# Fitting a nanobody to the helices of a lipase helper protein

How can a binder grip a surface where charge and hydrocarbon lie side by side? The target, a lipase helper protein from Pseudopedobacter, posed this problem with a largely helical site that mixed acidic and basic side chains with leucines, alanines and a phenylalanine. Covering nonpolar groups is generally favorable, whereas covering a charge costs hydration unless a polar partner compensates.

Target sequence: MKRFFVTASLAMGLLMSAYAQDQKPAVKIPYYSQEFLDELKATPEQKAAINKLMDDFKAESKKVKANTALSEDEKKAEIAKLTKDRTAAYYKVLNEEQNQYIKTKRKQLATEATQTN

The starting binder was a 125-residue nanobody: QVQLQESGGGLVQAGGSLRLSCAASGGTFLIFIMGWFRQAPGKEREFVAASNWFTDSTYYADSVRGRFTISRDNAKNTVYLEMNSLKPEDTAVYYCAAGNKFVSLRSFAGGPDFWGQGTQVTVSS

Folding the sequences together gives this model.
């Protein structure tokens, strides 16, 4: 249930409709989706960089997982560093206004999720 | 199209310090790992240090850990290698290197994409 599952869950852009009946929907920001990148007004160059970032991350994660010279603990640590670095790179591709937009959206979604106290 | 220009090499006494600089230009790729390699006479080129441009993550060869420090100035698009407690065996041509793929620092050590022309560091006894 570590980074890969959690990361995939957080990257999914869909509202979980099962939540709508008894609670506020858990809304996840689909950071890497074309639709969200359009919402950010990302340039074609930014979109290409983010797509390549994800592709390179997937390829490198596969290499780490297949590396027999690393212990299982070393593999986990390397994947954690890659994930942290990928997140930093994502925000670095974006400009300050786009980064602020994401920060505000995350805060609003967190507030809405707890609206009913 | 990324161009790397090293500077700061020279002759220094054993035990001394030296700071190398490498300025990157010509690239718009924000997903960089930058680092340093060196090649001593008669030896294969070896990894020295690397830094992730987006975080404080660094990686050092065992032979330099604790003596060398890699750092970066994002405003100048420049990476530095602060070399302290220099030994004659640190004598080499030092190359700046960069990668245009998002990879681990370990993978970068195995093969960067771009190289500078090198700067000579000579440590006299």
């Amino acid at each position: 249930m570590k980074r890969f599952f959690v990361t995939a869950s957080l990257a999914m852009g869909l509202l979980m409709s099962a939540y709508a009946q008894d609670q506020k929907p858990a809304v996840k920001i689909p950071y890497y989706s074309q639709e969200f990148l359009d919402e950010l007004k990302a340039t074609p160059e930014q979109k290409a960089a983010i797509n390549k970032l994800m592709d390179d991350f997937k390829a490198e994660s596969k290499k780490v997982k297949a590396n027999t010279a690393l212990s299982e603990d070393e593999k986990k640590a390397e994947i954690a560093k890659l994930t942290k670095d990928r997140t930093a790179a994502y925000y670095k591709v974006l400009n300050e206004e786009q980064n602020q937009y994401i920060k505000t959206k995350r805060k609003q979604l967190a507030t809405e999720a707890t609206q009913t106290n | 199209q990324v161009q790397l220009q090293e500077s700061g090499g020279g002759l220094v006494q054993a035990g001394g310090s030296l700071r190398l600089s490498c300025a990157a230009s010509g690239g718009t790729f924000l997903i960089f790992i930058m680092g340093w390699f060196r090649q001593a006479p008669g030896k294969e080129r070896e990894f020295v240090a690397a830094s992730n441009w987006f975080t404080d993550s660094t990686y050092y060869a065992d032979s330099v850990r604790g003596r060398f420090t890699i750092s970066r100035d994002n405003a100048k698009n420049t990476v530095y290698l602060e070399m302290n407690s220099l030994k004659p065996e640190d004598t080499a041509v030092y190359y700046c290197a960069a990668g245009n793929k998002f990879v681990s620092l370990r993978s970068f050590a195995g093969g960067p994409d771009f190289w500078g022309q090198g700067t000579q560091v000579t440590v006299s006894s």

Residues are numbered sequentially along each chain, without an antibody numbering scheme. Every structure and outcome here was computed, and none was measured in an assay.

At the start, the binder's CDR3 loop set Phe102 among target Leu53, Asp56, Phe57, Leu82, Asp85 and Arg86, while its Ser104 and Ser107 hydrogen-bonded to target Glu60. In CDR2, Phe54 rested on target Ala88, Ala89 and Lys92, and Thr55 and Ser57 hydrogen-bonded to target Asp85. Each candidate was built from, and compared with, the best sequence so far, called the working design. All substitutions were in the binder.

## Arginine in place of Leu105

Carrying arginine in place of Leu105, the binder was predicted to bind far worse than the starting design. This CDR3 leucine had no persistent target contact, yet the candidate could not be placed reliably. Lost contacts offered no explanation; perhaps the leucine supported the loop's own shape.

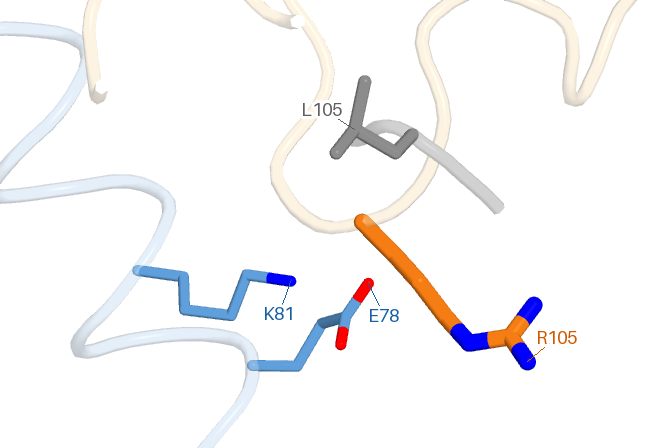
Arginine in place of Leu105, overlaid on the earlier pose near target Glu78 and Lys81, with the old side chain gray, the new one orange and target residues blue. Each close-up shows one of several predicted models, with close polar atoms joined by dashes; the description keeps to bonds found in a majority of the models.

## Arginine in place of Trp53, glycines in place of Phe102 and Leu105

With arginine in place of Trp53 and glycines in place of Phe102 and Leu105, the binder was expected to bind much less avidly. No credible pose emerged. Of the three original residues, only Phe102 had consistently touched the target. Emptying its partly nonpolar niche was a plausible cause, although the substitutions could not be judged separately.

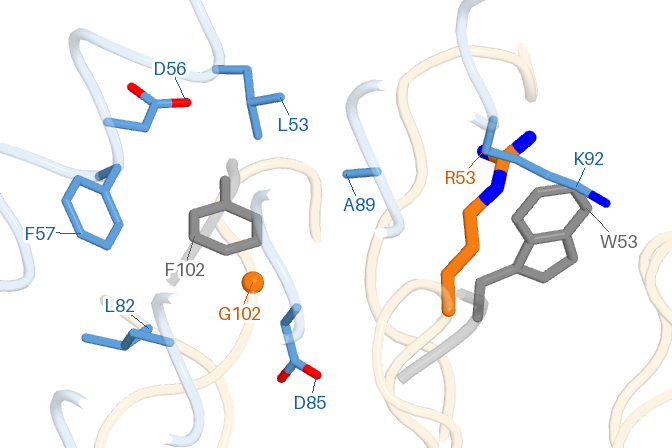
Glycine in place of Phe102 and arginine in place of Trp53, overlaid on the earlier pose with target Leu53, Phe57, Leu82 and Lys92.

## Asparagine in place of Ser57

Once asparagine replaced Ser57, predicted affinity was higher. This CDR2 position kept its hydrogen bond to target Asp85. Elsewhere, binder Trp53 gained a backbone hydrogen bond with target Lys92, while binder Ser104 lost its packing against Glu60. The longer amide may have met the carboxylate while letting CDR2 settle more comfortably. This candidate became the working design.

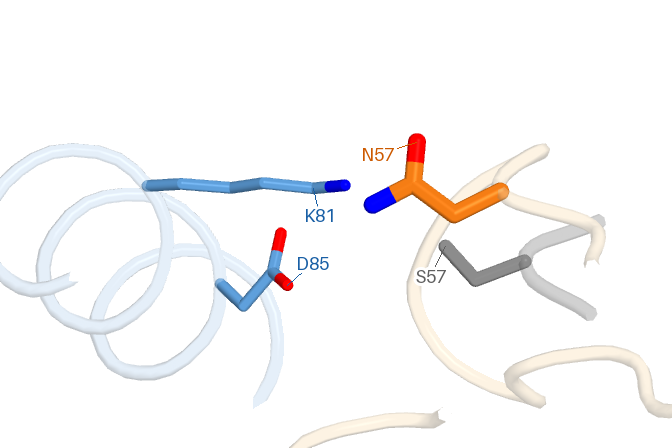
Asparagine in place of Ser57, with target Lys81 and Asp85.

## Arginine in place of Leu105, alongside Asn57

Carrying arginine in place of Leu105, the binder was predicted to bind far worse than the new working design. As before, the leucine had no lasting target contact and the arginine left the pose uncertain. The change in CDR2 had not made this substitution tolerable.

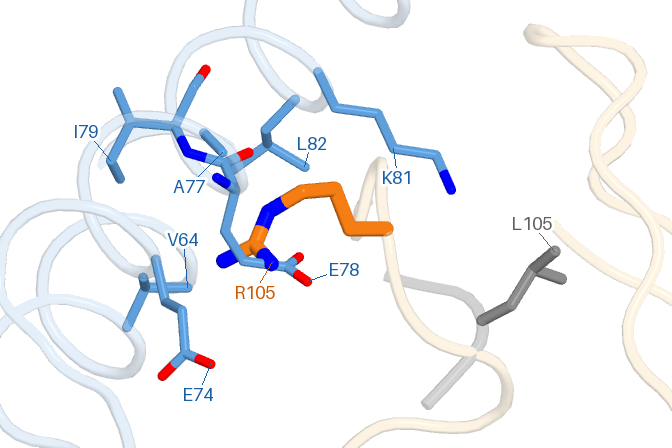
Arginine in place of Leu105, overlaid on the earlier pose near target Val64, Glu78, Lys81 and Leu82.

## Leucine in place of Arg106

With leucine in place of Arg106, the binder was expected to hold the target much less avidly. Neither side chain at this CDR3 position engaged the target consistently. In CDR1, Phe29 and Leu30 gained packing on target Ala49, and Phe32 on target Leu53. Those additions did not account for the decline, which may have reflected the loss of a positive charge.

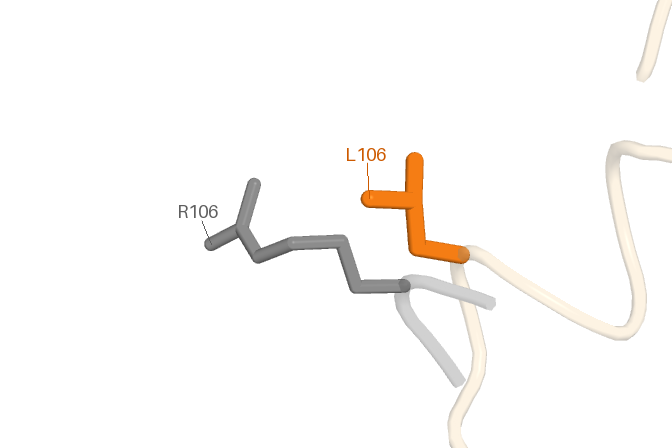
Leucine in place of Arg106, with no target residue close enough to draw.

## Isoleucine in place of Phe54

Once isoleucine replaced Phe54, computed affinity was lower. The new side chain still covered target Ala88 and Ala89 and now touched Asp85, but it no longer reached Lys92. Binder Phe32 gained packing on target Leu53, while the hydrogen bonds from binder Trp53 to Lys92 and binder Asn57 to Asp85 disappeared. A broad ring probably spanned the alanines and the lysine's hydrocarbon stem better than a compact, branched group.

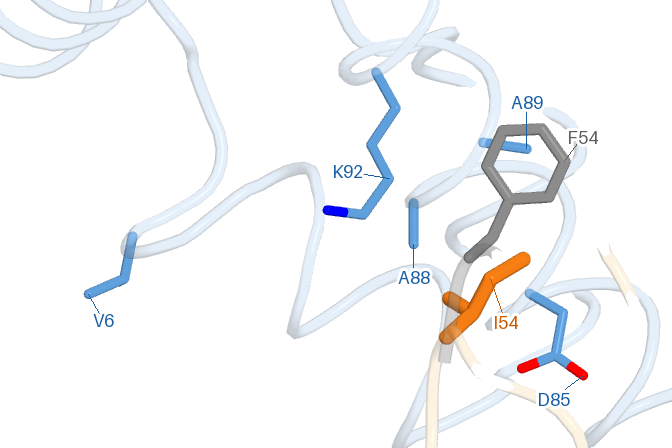
Isoleucine in place of Phe54, with target Asp85, Ala88, Ala89 and Lys92.

## Isoleucine in place of Val103

Carrying isoleucine in place of Val103, the binder was predicted to bind far worse than the working design. Both residues lay against target Glu60, and binder Ser104 even regained its packing there. The contacts did not explain why one extra methylene group cost so much.

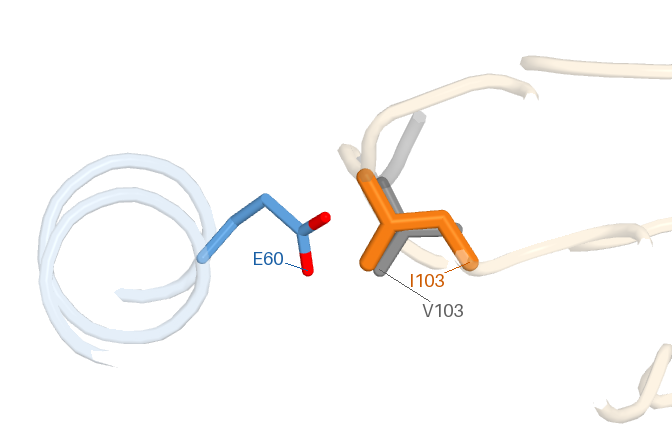
Isoleucine in place of Val103, with target Glu60.

## Aspartate in place of Ser104

With aspartate in place of Ser104, the binder was expected to bind far less avidly, and its placement became unreliable. The serine had hydrogen-bonded to target Glu60 through both backbone and side chain. Aspartate exchanged a hydroxyl donor for a negative charge, which the glutamate would probably repel.

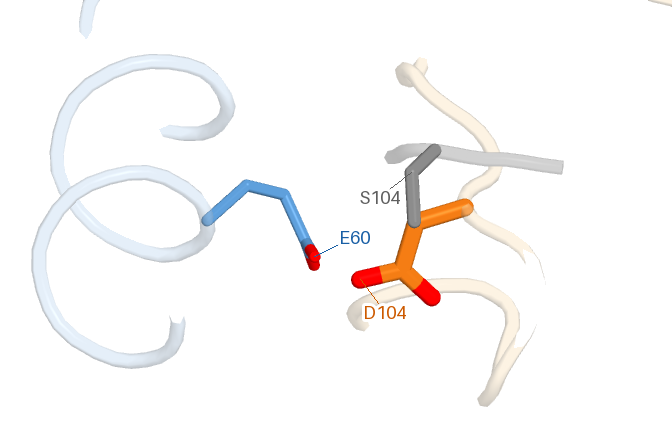
Aspartate in place of Ser104, with target Glu60.

## Glycine in place of Phe32

Once glycine replaced Phe32, predicted affinity was much lower, and no dependable complex formed in the model. This CDR1 ring had only grazed target Leu53. So faint a contact seemed insufficient to explain the loss, suggesting that the ring also braced the binder's loops, or that glycine made CDR1 too flexible.

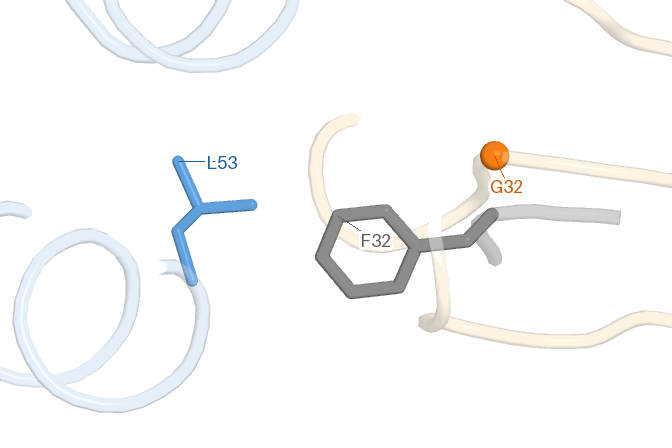
Glycine in place of Phe32, with target Leu53.

## Tyrosine in place of Asn52, glutamates in place of Asp56 and Asn57

Carrying tyrosine in place of Asn52 and glutamates in place of its own Asp56 and Asn57, the binder was predicted to bind worse than the working design. Tyr52 packed on target Asp85, which the asparagine had only brushed, and binder position 56 remained out of steady contact. Glu57 formed a salt bridge with target Lys81, but put a negative charge beside Asp85 where a hydrogen bond had been. Binder Trp53 also lost its bond to Lys92, and Thr55 its packing on Asp85. Repulsion may have outweighed the new ion pair, though no substitution was tested alone.

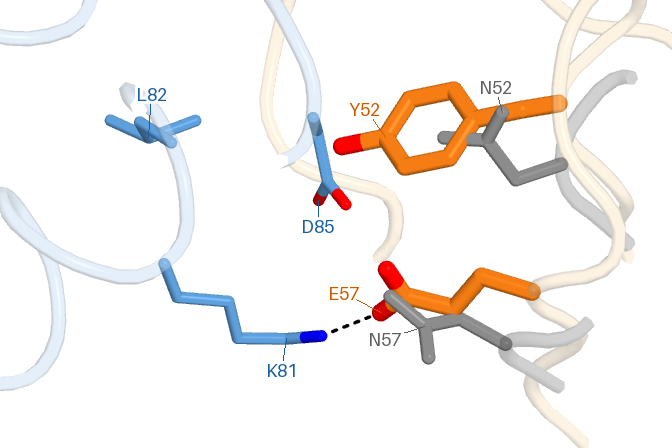
Glutamate in place of Asn57 and tyrosine in place of Asn52, with target Lys81, Leu82 and Asp85.

## Serine in place of Thr55, aspartate in place of Asn100, leucine in place of Phe102

With serine in place of Thr55, aspartate in place of Asn100 and leucine in place of Phe102, the binder was expected to bind more avidly. Ser55 gave up the threonine's packing on target Asp85. Asp100 kept the backbone hydrogen bond to target Lys52, whose charge it may have complemented. Leu102 retained the ring's contacts except target Leu53, including the backbone hydrogen bond to target Asp56.

Elsewhere, binder Phe29 and Phe32 gained packing on target Ala49 and Leu53 respectively, while binder Trp53 lost its bond to Lys92. No single substitution could take the credit, and all three passed into the working design.

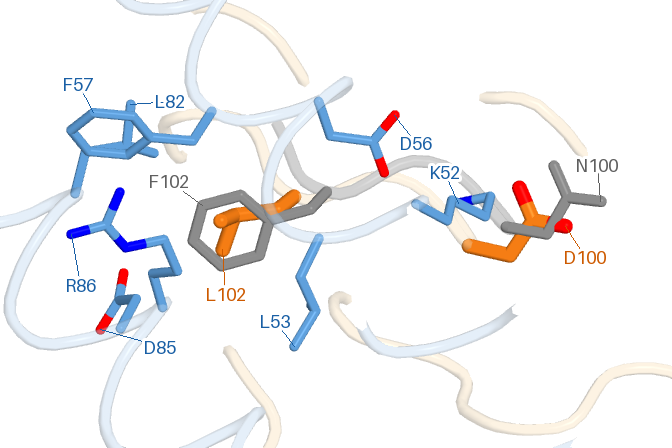
Leucine in place of Phe102 and aspartate in place of Asn100, with target Lys52, Leu53, Asp56, Phe57 and Leu82.

## Asparagine in place of Phe54, arginine in place of Leu102, lysine in place of Val103

Once asparagine replaced Phe54, arginine replaced Leu102 and lysine replaced Val103, computed affinity was far lower, with no trustworthy pose. Phe54 had covered target Asp85, Ala88 and Ala89, Leu102 had nestled against target Phe57 and Leu82, and Val103 had touched Glu60. Despite the nearby acids, trading three nonpolar side chains for polar or charged ones probably sacrificed too much packing. Their individual shares remained unknown.

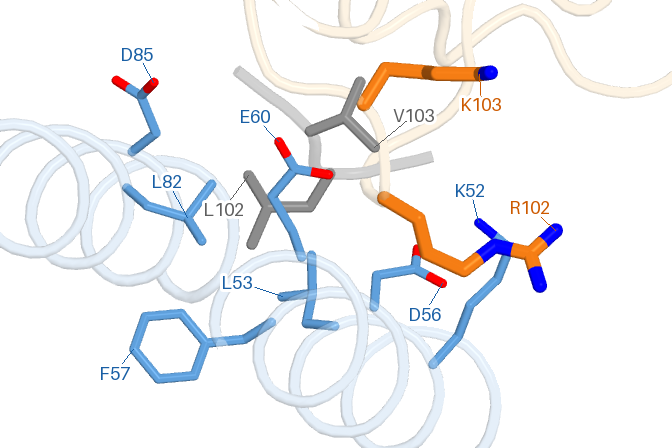
Arginine in place of Leu102 and lysine in place of Val103, overlaid on the earlier pose with target Asp56, Phe57, Glu60 and Leu82.

## Arginine in place of Leu105, alongside Asp100 and Leu102

Carrying arginine in place of Leu105, this binder too was predicted to bind far worse than the working design, and it could not be positioned with confidence. The leucine still lacked a regular target partner, so the recurring loss pointed to an indirect role within CDR3.

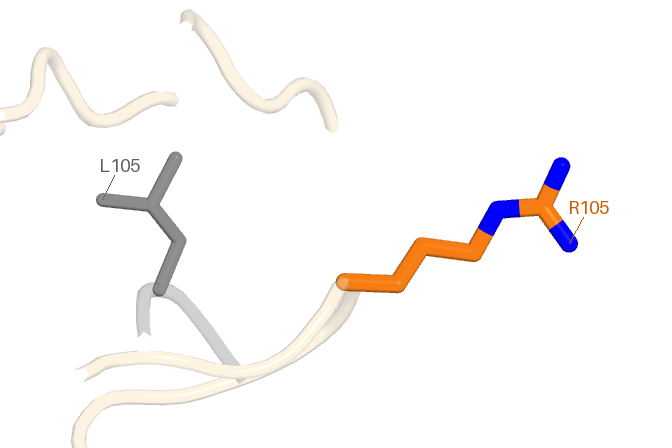
Arginine in place of Leu105, overlaid on the earlier pose, with no target residue near enough to draw.

## Glycine in place of Leu102

With glycine in place of Leu102, the binder was expected to bind much less avidly, and its pose was unresolved. The leucine had packed against target Asp56, Phe57, Leu82, Asp85 and Arg86. Glycine could in principle keep the backbone hydrogen bond to Asp56, but had nothing to fill the niche. Made alone, this substitution supported a need for nonpolar bulk here.

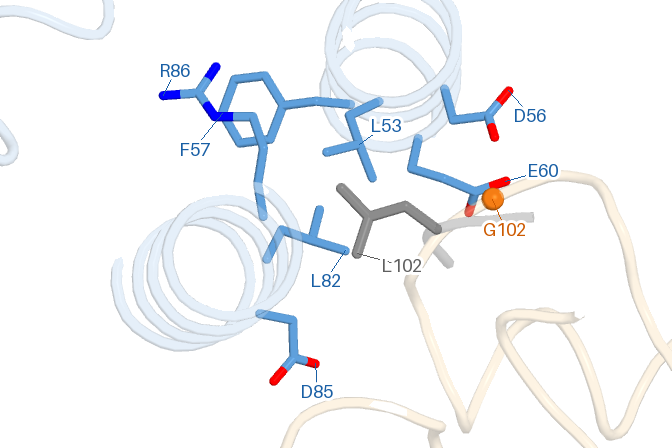
Glycine in place of Leu102, with target Leu53, Asp56, Phe57, Leu82 and Arg86.

## Methionine in place of Ile33

Once methionine replaced Ile33, predicted affinity was higher. Neither residue at this CDR1 position touched the target persistently, but binder Leu102 gained packing on target Leu53. The flexible, unbranched methionine may have helped indirectly by letting CDR3 seat more fully. This candidate became the working design.

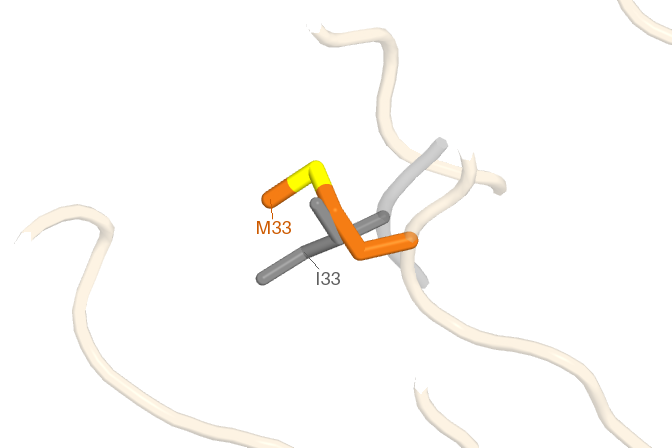
Methionine in place of Ile33, with no target residue close enough to draw.

## Tyrosine in place of Ser104

Carrying tyrosine in place of Ser104, the binder was predicted to bind far worse than the working design. The serine's backbone and side-chain hydrogen bonds to target Glu60 vanished, and the tyrosine found no stable partner. The pose moved, separating binder Phe54 from target Asp85, Lys101 from target Asp56, and Leu102 from target Leu82. Tyrosine also has a hydroxyl, but its ring presumably held that group too far out.

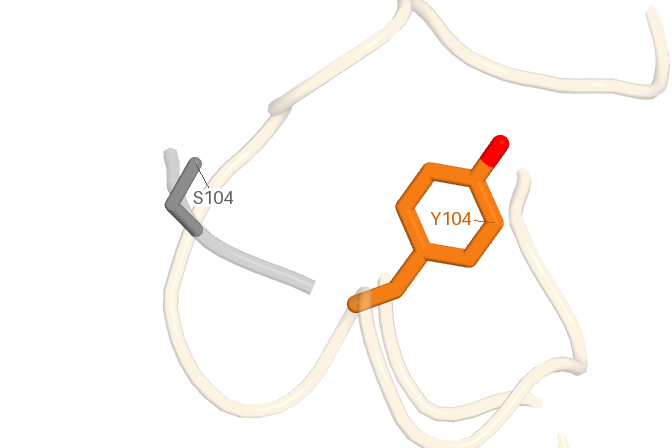
Tyrosine in place of Ser104, with the earlier binder overlaid on the new pose and no target residue near enough to draw.

## Asparagines in place of Asp100 and Lys101, phenylalanine in place of Leu102

With asparagines in place of Asp100 and Lys101 and phenylalanine in place of Leu102, the binder was expected to bind far less avidly. No convincing pose remained for a segment that had hydrogen-bonded to target Lys52, leaned on target Asp56 and filled the niche. Asn100 and Phe102 had both occurred in earlier well-defined complexes, so suspicion fell on losing the lysine beside Asp56, although that substitution was never isolated.

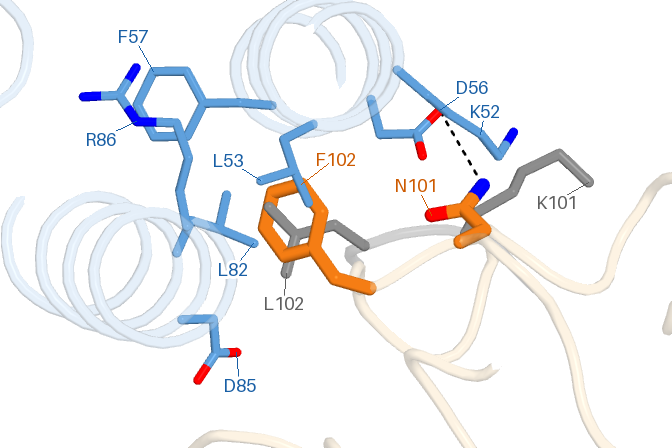
Phenylalanine in place of Leu102 and asparagine in place of Lys101, with target Lys52, Leu53, Asp56, Phe57 and Leu82.

## Isoleucine in place of Phe54, histidine in place of Tyr59, methionine in place of Asp100

Once isoleucine replaced Phe54, histidine replaced Tyr59 and methionine replaced Asp100, computed affinity was much lower. The binder changed position, and Ile54 kept target Ala88 and Lys92 but lost Asp85 and Ala89. His59 lacked the tyrosine's hydrogen bond to target Lys81. Met100 merely skimmed target Lys52 and Asp56, without the former backbone hydrogen bond. Isoleucine alone had already been unfavorable, and the lost polar contacts may have added to the cost.

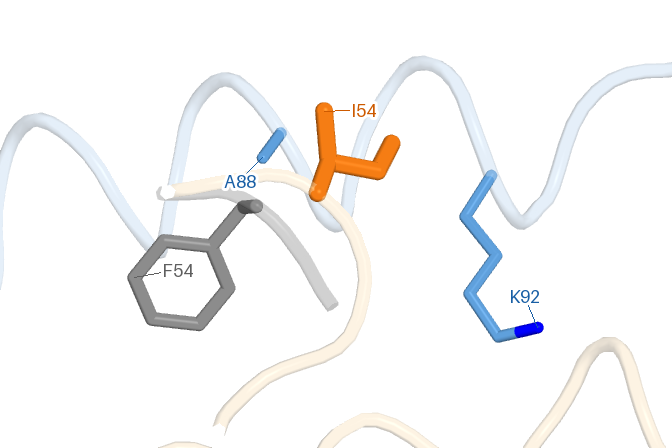
Isoleucine in place of Phe54, with target Ala88 and Lys92 and the earlier binder overlaid on the new pose.

## The final design

The best design overall carried Met33, Ser55, Asn57, Asp100 and Leu102. It was predicted to bind far better than the starting nanobody, with a confidently modelled interface.

Final sequence: QVQLQESGGGLVQAGGSLRLSCAASGGTFLIFMMGWFRQAPGKEREFVAASNWFSDNTYYADSVRGRFTISRDNAKNTVYLEMNSLKPEDTAVYYCAAGDKLVSLRSFAGGPDFWGQGTQVTVSS

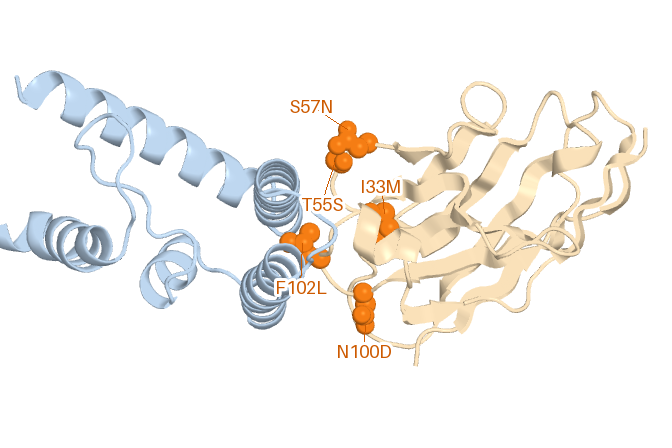
The whole final complex, with the target pale blue, the binder pale orange and the side chains that differ from the start as orange spheres.

## What the target wanted from a binder

The predictions favored two nonpolar anchors. One was a substantial side chain at binder position 102, leucine in the final design, set among target Leu53, Asp56, Leu82, Asp85 and Arg86. The other was the ring of binder Phe54 over target Ala88, Ala89 and Lys92, joined by Trp53 on Ala89, Lys92 and Val93. Binder Phe29 and Phe32 extended the packing to target Ala48 and Leu53.

Around these anchors, the models favored well-matched polar partners. Target Glu60 took small hydroxyls from binder Ser104 and Ser107, with Val103 alongside. Binder Asp100 met target Lys52, Lys101 lay against target Asp56, Tyr59 hydrogen-bonded to target Lys81, and Arg106 formed a salt bridge with target Glu78 in the final complex. Neutral asparagine was preferred to serine at binder position 57, although its bond to Asp85 was not among the final contacts.

The predictions argued against acids facing target Glu60 and, less certainly, Asp85, against larger residues at binder positions 103 and 104, and against glycine at 32 or 102. They also favored methionine at 33 and keeping leucine rather than arginine at 105, two positions that mattered without any steady contact with the target.